Researcher: A phenylalanine on one of the target's strands lies amid a site ringed with arginines. The protein is a bacterial YbaK/aminoacyl-tRNA synthetase-associated domain-containing protein, and the design is a 65-residue minibinder.

Target sequence: MTENPYNHAKMSTESEAVESRVISFLDSTGVPFEIVEIDPDFADTAAFCEKYGFPLENSANTIIVASKKKPKTYVAAVVRATRRIDVNHTVKRLMNAGRISFARAEETAELTGMMIGGVTVLALPSQLPIYVDPGLMDLDYIILGGGSRSIKIKVSPEIFGVIPGTMLVDGLTGD

Starting binder: MYEAFKKKMPELVEKYPELAELLREAEERGDDFDLALDIVNEAYFYAEAGNQSAYDAALAKFEGR

A model of the two together, with the target as the first chain:
Amino acid sequence: MTENPYNHAKMSTESEAVESRVISFLDSTGVPFEIVEIDPDFADTAAFCEKYGFPLENSANTIIVASKKKPKTYVAAVVRATRRIDVNHTVKRLMNAGRISFARAEETAELTGMMIGGVTVLALPSQLPIYVDPGLMDLDYIILGGGSRSIKIKVSPEIFGVIPGTMLVDGLTGD
Amino acid sequence: MYEAFKKKMPELVEKYPELAELLREAEERGDDFDLALDIVNEAYFYAEAGNQSAYDAALAKFEGR
């Protein structure tokens, strides 16, 4: 028994569940934050920044990095949107892995319970190591994903000091 | 392999047809499709971030394959 509103509500309910998980985590930290409600069609960083008037430099993008060989291992990397992740040297060395790549969309969704375009280190599983670009600590604020395509989180980079499993990684980004 | 990718990622194909074409060409040439997909996946991340320099650096890996 599904009506058109119930089909939309089901998808909205999944977004609300992951958003609630992220917001509950943020509340538990005591770090002040702002929720930026967005049109899901503009959740990718470039579109978000253009439509909502945020500088790219303040966006902190999260990507899951996966080993190629089994057993699969994963880390999260948080990098400034304007920087390139040094996967060939720094991340590979820290993971103690042979070949690595950015995780595919389905791996990321399975690991995080988050929507592509909304992936964030807020409320990630506790066993997932988090590597953070130290340059983010120089910003007055950062924009993180909110787990869904419907919100972004504006917060001080001090949040990285209270996320379990986080380390600042010199040389995480190059160029 | 390319046709399966198209079904999984229609948004990429529509928004970034040049990336999709690189995958199609890789399959046509008989390249390692998994490696080609790794490169395209990285480039897609940077395209979505609006980072042209990193996008170009990712795609340059096709020249070294």
């Amino acid at each position: 028994m599904t009506e058109n509103p119930y089909n939309h509500a089901k998808m909205s309910t999944e977004s609300e569940a992951v958003e609630s998980r992220v917001i509950s985590f943020l509340d538990s930290t005591g770090v002040p934050f702002e929720i930026v409600e967005i049109d899901p069609d503009f959740a990718d960083t470039a579109a978000f920044c253009e439509k909502y008037g945020f500088p790219l430099e303040n966006s902190a993008n999260t990507i899951i990095v996966a080993s190629k060989k089994k057993p699969k291992t994963y880390v999260a990397a948080v990098v400034r949107a304007t920087r390139r992740i040094d996967v060939n040297h720094t991340v590979k060395r820290l993971m103690n892995a042979g070949r690595i790549s950015f995780a595919r969309a389905e791996e990321t969704a399975e690991l995080t319970g988050m929507m592509i375009g909304g992936v964030t280190v807020l409320a990630l599983p506790s066993q997932l190591p988090i590597y953070v670009d130290p340059g983010l600590m120089d910003l007055d604020y950062i924009i993180l994903g909110g787990g869904s395509r419907s919100i972004k989180i504006k917060v001080s980079p001090e949040i990285f000091g209270v996320i379990p499993g986080t380390m600042l990684v010199d040389g995480l980004t190059g160029d | 392999m390319y046709e399966a990718f198209k079904k999984k990622m229609p948004e990429l194909v529509e928004k970034y047809p040049e990336l999709a074409e690189l995958l199609r060409e890789a399959e046509e040439r008989g390249d390692d499709f998994d490696l080609a997909l790794d490169i395209v996946n990285e480039a897609y991340f940077y395209a979505e971030a609006g980072n042209q320099s990193a996008y170009d650096a990712a795609l340059a890996k096709f020249e070294g394959r």

How do they meet?

Modeller: The binder's fourth helix crosses that residue, Phe102, with acidic side chains at one end facing the target's Lys68 and Arg104, and aromatics further along reaching its Ile63 and Arg84. All structures and outcomes here come from computation, not measurement. Each round is compared with the incumbent, the best design so far.

Researcher: Would L12I disrupt binding to the target?

Modeller: No, predicted binding looks undisturbed. Neither leucine nor isoleucine at this spot in the binder's second helix keeps steady contact with the target. Binder Met9 picks up target Ala105, but the starting design remains the incumbent.

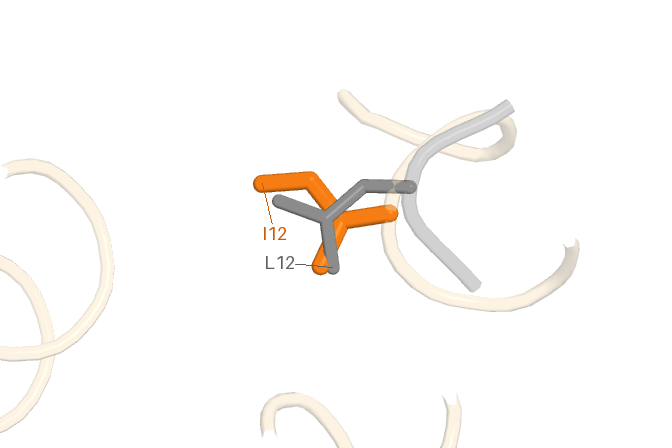
L12I, with no target residue near enough to draw; close-ups show old side chains in gray, new ones in orange and target residues in blue. These views use one predicted model apiece and draw its polar contacts as dashes; some don't hold up in repeat predictions, and the text doesn't count them.

Researcher: Does A57G leave binding intact?

Modeller: Yes, essentially untouched in the prediction. Ala57, in the binder's fifth helix, rests against target Arg84, which glycine only grazes. That methyl group seems dispensable, and the incumbent stays.

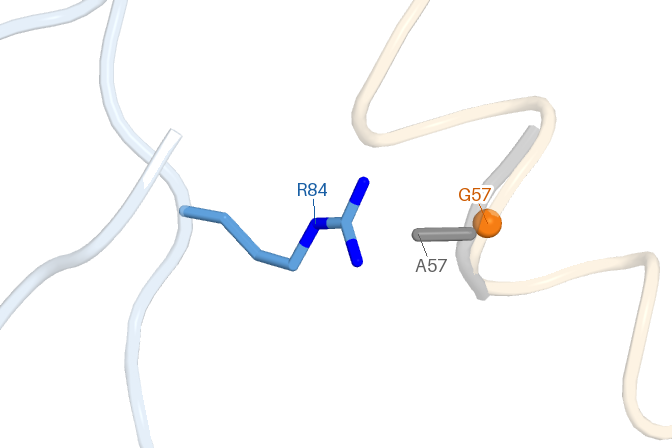
A57G beside target Arg84.

Researcher: True or false: relative to the incumbent, E42M would favor binding.

Modeller: False; it is predicted to disfavor binding greatly, and is dropped. Glutamate and methionine both lie against target Phe102 from the fourth helix, so the contacts don't explain the loss. Possibly the negative charge suits this arginine-rich neighborhood.

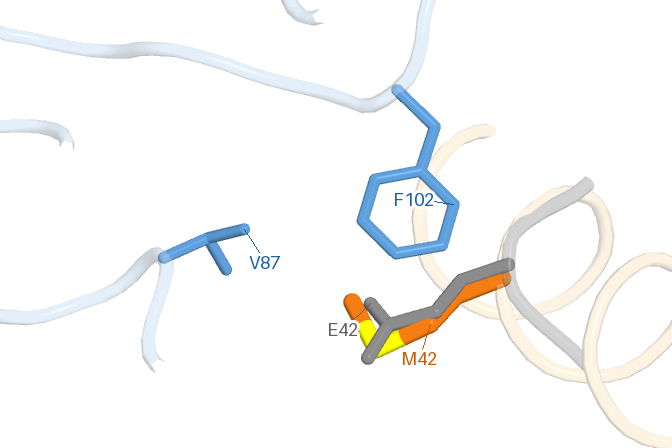
E42M with target Val87 and Phe102.

Researcher: Does F45Y+A49W give the target a stronger partner than the incumbent?

Modeller: Yes, a stronger predicted partner, and it becomes the incumbent. Binder Ala49 hardly reaches the target, whereas tryptophan settles against its Asn61, Ile63, Val79 and Ala81. Binder Tyr45 keeps the phenylalanine's contacts with Ile63 and Phe102 but gives up Asn61, and binder Leu35 now meets target Arg99. Filling a largely nonpolar space with a big ring is a plausible explanation, though neither mutation is tested alone.

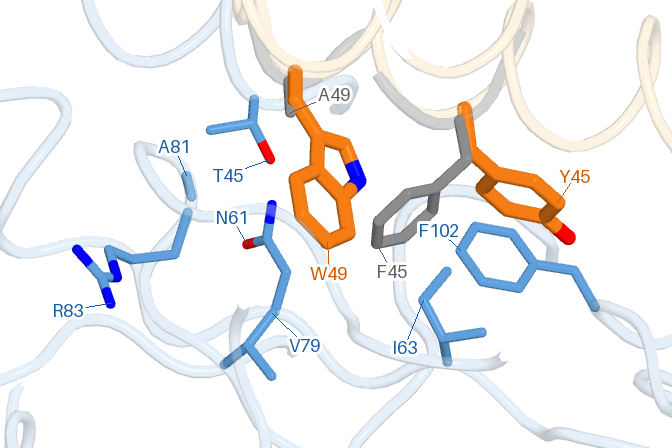
F45Y+A49W among target residues including Asn61, Ile63, Val79, Ala81 and Phe102.

Researcher: What is your best estimate: does A20F strengthen, weaken or preserve binding?

Modeller: It strengthens binding, by this estimate, and is carried forward. Position 20, in the binder's third helix, has no lasting target contact before or after, although binder Asn41 gains one with target Arg104. The ring might steady the binder's own fold, but the contacts don't establish that.

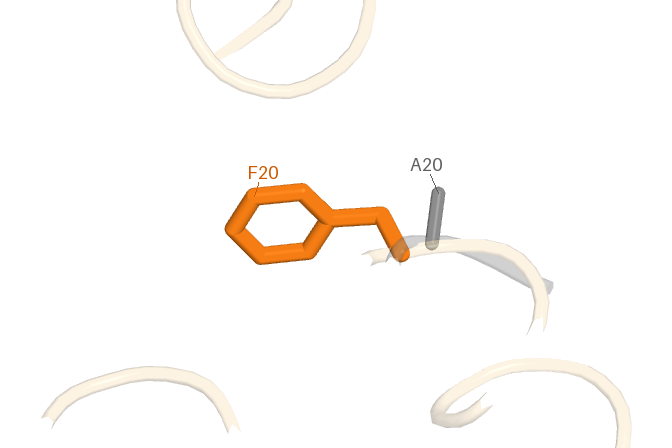
A20F, with no target residue close enough to show.

Researcher: If we swap in L35K, does the binder hold onto the target any differently?

Modeller: Not really; the modelled hold is as before, so the incumbent stands. Both side chains lean on target Arg99 from the start of the fourth helix. Lysine's hydrocarbon stem can probably stand in for leucine while its charge points away.

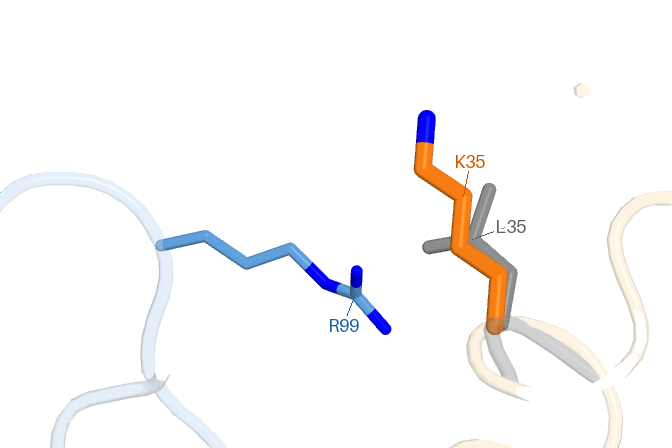
L35K next to target Arg99.

Researcher: Would L12I+L35K+Y44T disrupt binding?

Modeller: No, it enhances predicted binding, and all three mutations join the incumbent. Binder Ile12 now touches target Tyr6, and Lys35 stays against target Arg99. Binder Tyr44 only skims the target's Ala105 and Ile116, and the smaller threonine skims Tyr6 instead. The binder also gains contacts from Lys8 to Glu3 and from Met9 to Tyr6 and Glu106.

Removing the bulky ring may let the target's N-terminal loop settle in. L12I and L35K are each neutral in earlier rounds, which hints at Y44T, but the combination may be what matters.

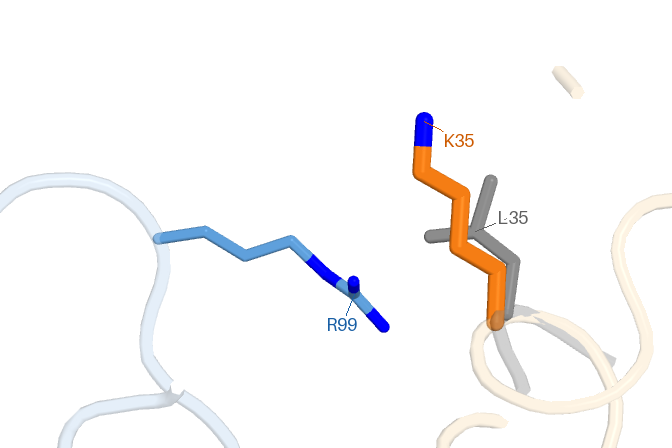
L35K, one of this round's mutations, with target Arg99.

Researcher: Does Y46A leave binding intact?

Modeller: No, it severely impairs predicted binding and is discarded. Binder Tyr46, in the fourth helix, lies against the target's Arg84 and Phe102 and hydrogen-bonds to the backbone of its Ile85. With alanine, the binder cannot be placed reliably. A methyl group offers neither the ring's surface nor its hydroxyl, so the tyrosine looks like an anchor.

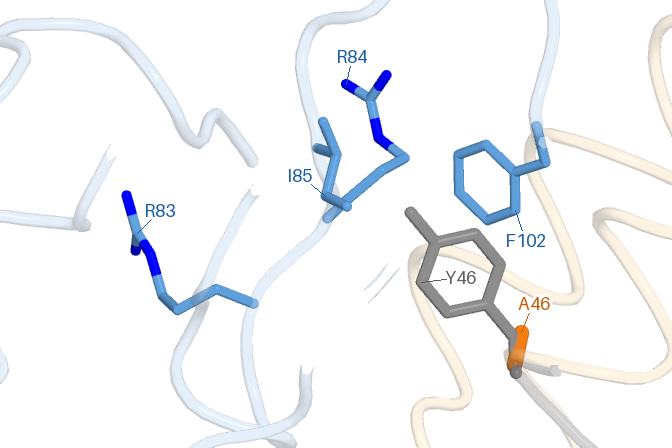
Y46A laid onto the earlier design's pose, with target Arg83, Arg84, Ile85 and Phe102.

Researcher: True or false: M9Y+D38L would favor binding over the incumbent.

Modeller: False; the prediction is far worse, and neither mutation is kept. Met9, in a binder loop, nestles among the target's Asn4, Pro5, Tyr6 and Glu106, while tyrosine retains only Glu106. Binder Asp38 forms salt bridges with the target's Lys68, Arg99 and Arg104; leucine loses these and keeps just the contact with Ser101. The binder's Lys8 and Asp34 also lose salt bridges. Either mutation could be responsible.

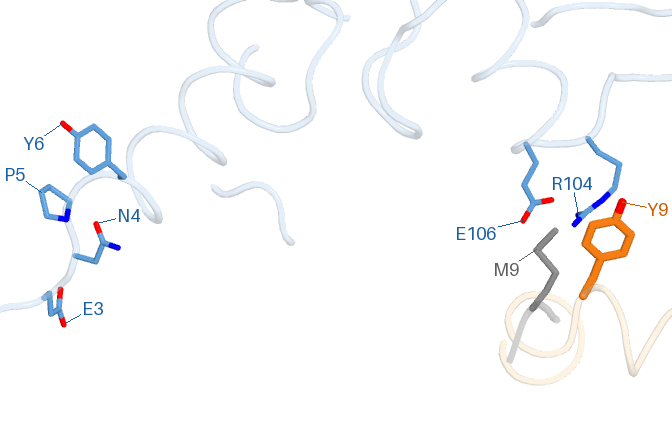
M9Y with the target's Glu3 to Tyr6 stretch, Arg104 and Glu106.

Researcher: Does N41D+E42Y+Y45E make a stronger partner for the target?

Modeller: No, a much weaker one in the model, so the incumbent holds. Binder Asn41 hydrogen-bonds to the target backbone at Phe102 and Ala103, Glu42 lies against Phe102, and Tyr45 covers Ile63 and Phe102. The variant has no dependable placement, so its contacts are unknown. Aspartate lacks asparagine's hydrogen-bond donor and glutamate is a poor match for a nonpolar patch, but the blame cannot be divided.

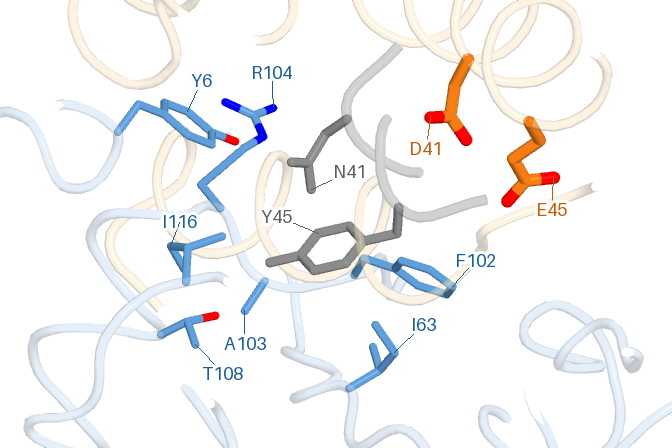
N41D and Y45E laid onto the earlier design's pose, near target Ile63, Phe102, Ala103 and Arg104.

Researcher: By your estimate, does E11K strengthen, weaken or preserve binding?

Modeller: It weakens binding, by this estimate, and is not adopted. Glu11, in the binder's second helix, hydrogen-bonds to target Asn4 and touches Tyr6 and Asn7. Lysine keeps none of this, and the binder's Lys8 and Met9 also let go of Asn4. The glutamate probably helps secure the target's N-terminal loop.

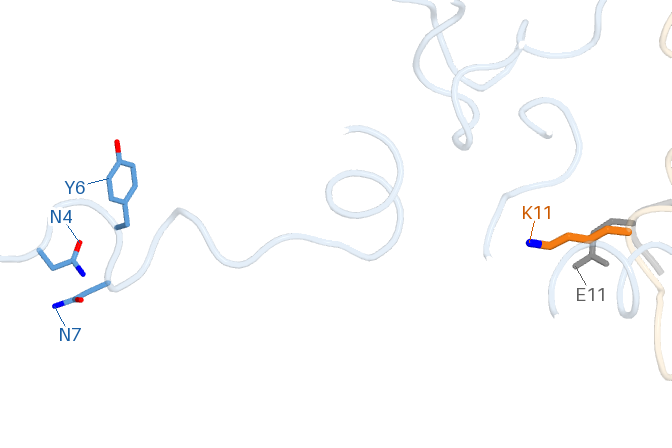
E11K with target Asn4, Tyr6 and Asn7.

Researcher: With K61T swapped in, does the binder hold on any differently?

Modeller: Not really; the computed result is about level, and the incumbent is unchanged. Lys61, in the binder's fifth helix, just brushes target Asn88, and threonine just brushes Arg84. The position appears too peripheral to contribute much.

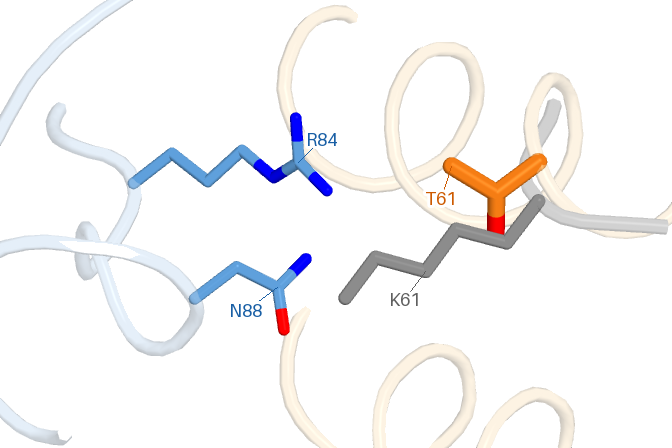
K61T near target Arg84 and Asn88.

Researcher: Would E48K disrupt binding?

Modeller: No, modelled binding looks undisturbed, and the incumbent keeps its glutamate. Binder Glu48, late in the fourth helix, sits close to the like charge of target Asp44. Lysine removes that pairing and still touches Asp44, but forms no salt bridge. The backbone hydrogen bond to target Ala46 survives, while the one to Thr45 goes. Gains and losses may cancel, or the side chain's charge may matter little here.

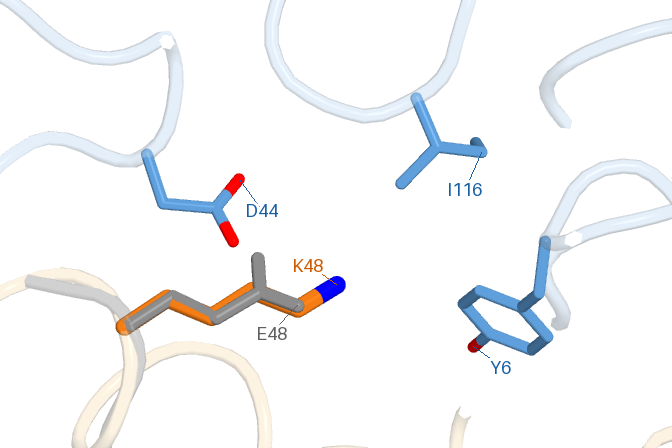
E48K with target Tyr6, Asp44 and Ile116.

Researcher: Does L37V+D38N+K61Y leave binding intact?

Modeller: No, predicted binding is badly impaired, and the set is rejected. Binder Leu37 rests against target Arg104, which the shorter valine scarcely reaches. Asn38 retains target Ser101 but none of the aspartate's salt bridges, and Tyr61 finds no stable contact. Binder Lys8 also loses its partners. A new salt bridge from binder Glu42 to target Arg84 does not make up for this. Since asparagine is shaped like aspartate, lost charge is a reasonable suspect, though it is not isolated.

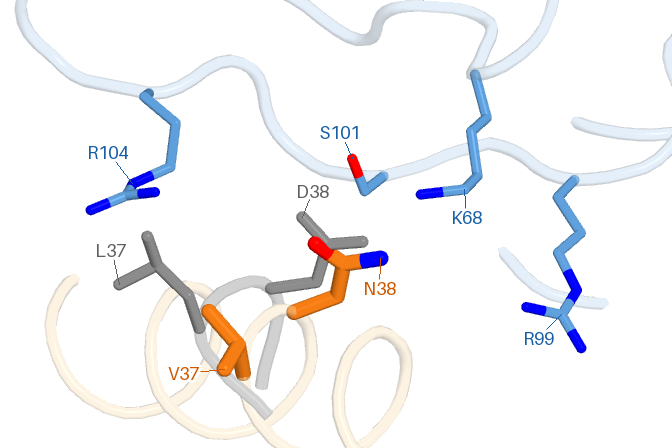
L37V and D38N with target Lys68, Arg99, Ser101 and Arg104.

Researcher: True or false: K35D+D38L would favor binding relative to the incumbent.

Modeller: False; it would strongly disfavor predicted binding, and the incumbent remains. Where binder Lys35 only leans on target Arg99, aspartate forms salt bridges with Lys68 and Arg99. But Leu38 again keeps only Ser101, and binder Asp34 loses its bridges to Lys68 and Arg99. An acid one turn away apparently cannot replace Asp38. Every variant lacking that aspartate fares far worse, although each carries other mutations.

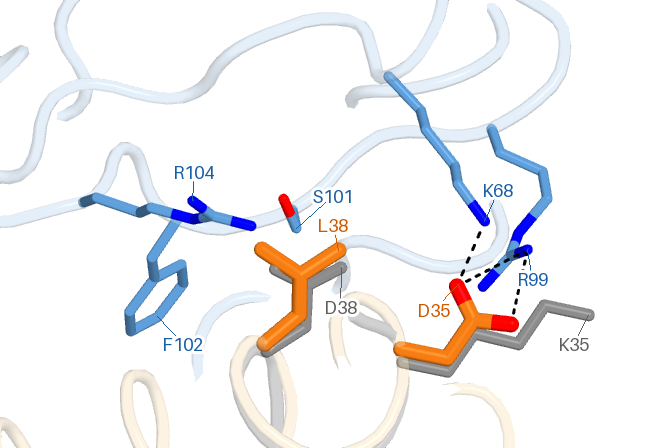
K35D+D38L facing target Lys68, Arg99, Ser101, Phe102 and Arg104.

Researcher: Does G50L+N51I+A54D give the target a stronger partner?

Modeller: No, a far weaker predicted one, which is set aside. In the loop after the binder's fourth helix, Gly50 lies loosely near the target's Ala46 and Leu56, and Asn51 hydrogen-bonds to the target backbone at Ala81, Thr82 and Arg83. Binder Ala54 rests against target Arg84. The variant yields no trustworthy arrangement. Isoleucine's side chain cannot make those hydrogen bonds, leucine may strain the turn, and aspartate may crowd a close fit; any of these could contribute.

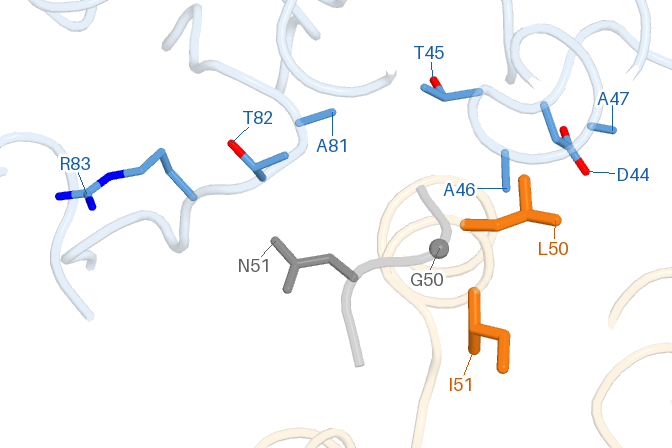
G50L and N51I laid onto the earlier design's pose, near target Ala46, Ala81, Thr82 and Arg83.

Researcher: Would you estimate that K8I strengthens, weakens or preserves binding?

Modeller: It weakens binding sharply, by this estimate, so lysine stays. Lys8, in the binder's first helix, forms a salt bridge with target Glu106, touches Glu3 and makes a backbone hydrogen bond with Asn4. Isoleucine has no persistent contact, and the binder's Met9 and Glu11 lose some of theirs too. A long, positive side chain seems to suit this acidic corner and support its neighbors.

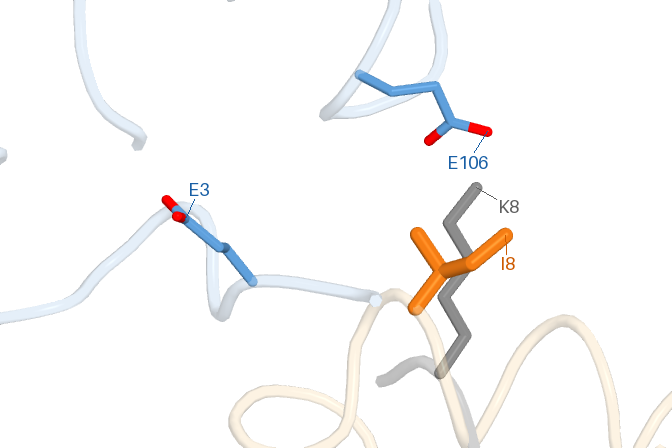
K8I with target Glu3 and Glu106.

Researcher: Which design comes out best overall?

Modeller: The incumbent from round seven, which carries L12I+A20F+L35K+Y44T+F45Y+A49W. It is predicted to bind far better than the start, with a confidently modelled interface.

Final binder: MYEAFKKKMPEIVEKYPELFELLREAEERGDDFDKALDIVNEATYYAEWGNQSAYDAALAKFEGR

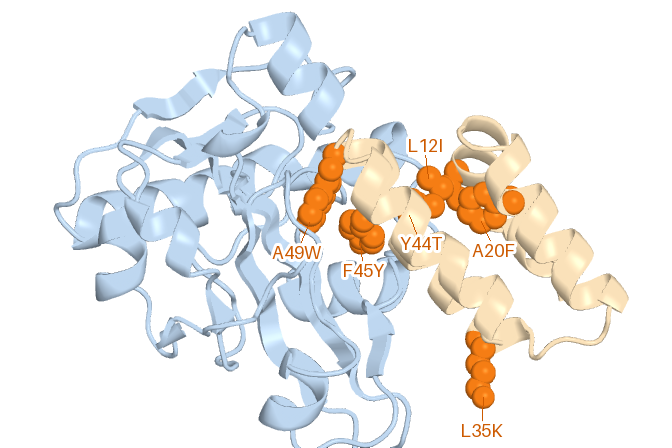
The whole final complex, with the target in pale blue, the binder in pale orange and side chains that differ from the start as orange spheres.

Researcher: What does this target want from a binder?

Modeller: The predictions favor an aromatic center: binder Tyr46 against the target's Arg84 and Phe102, with Tyr45 and Trp49 covering the patch around its Ile63. They favor glutamate over methionine at binder position 42, and the acids Asp34 and Asp38 facing the target's Lys68, Arg99 and Arg104. The binder's Asn41 and Asn51 supply hydrogen bonds to the target backbone, while its Lys8, Met9 and Glu11 engage the target's N-terminal loop and Glu106. Away from the interface, Phe20 helps for reasons that remain unclear.

Binder positions 12, 35, 48, 57 and 61 tolerate the single mutations tried. The clearest things to avoid are shrinking Tyr46, putting nonpolar residues in place of Lys8 or Glu42, and reversing the charge of Glu11. On the evidence of combined mutations only, the predictions also favor keeping Asp38 charged and both asparagines in place.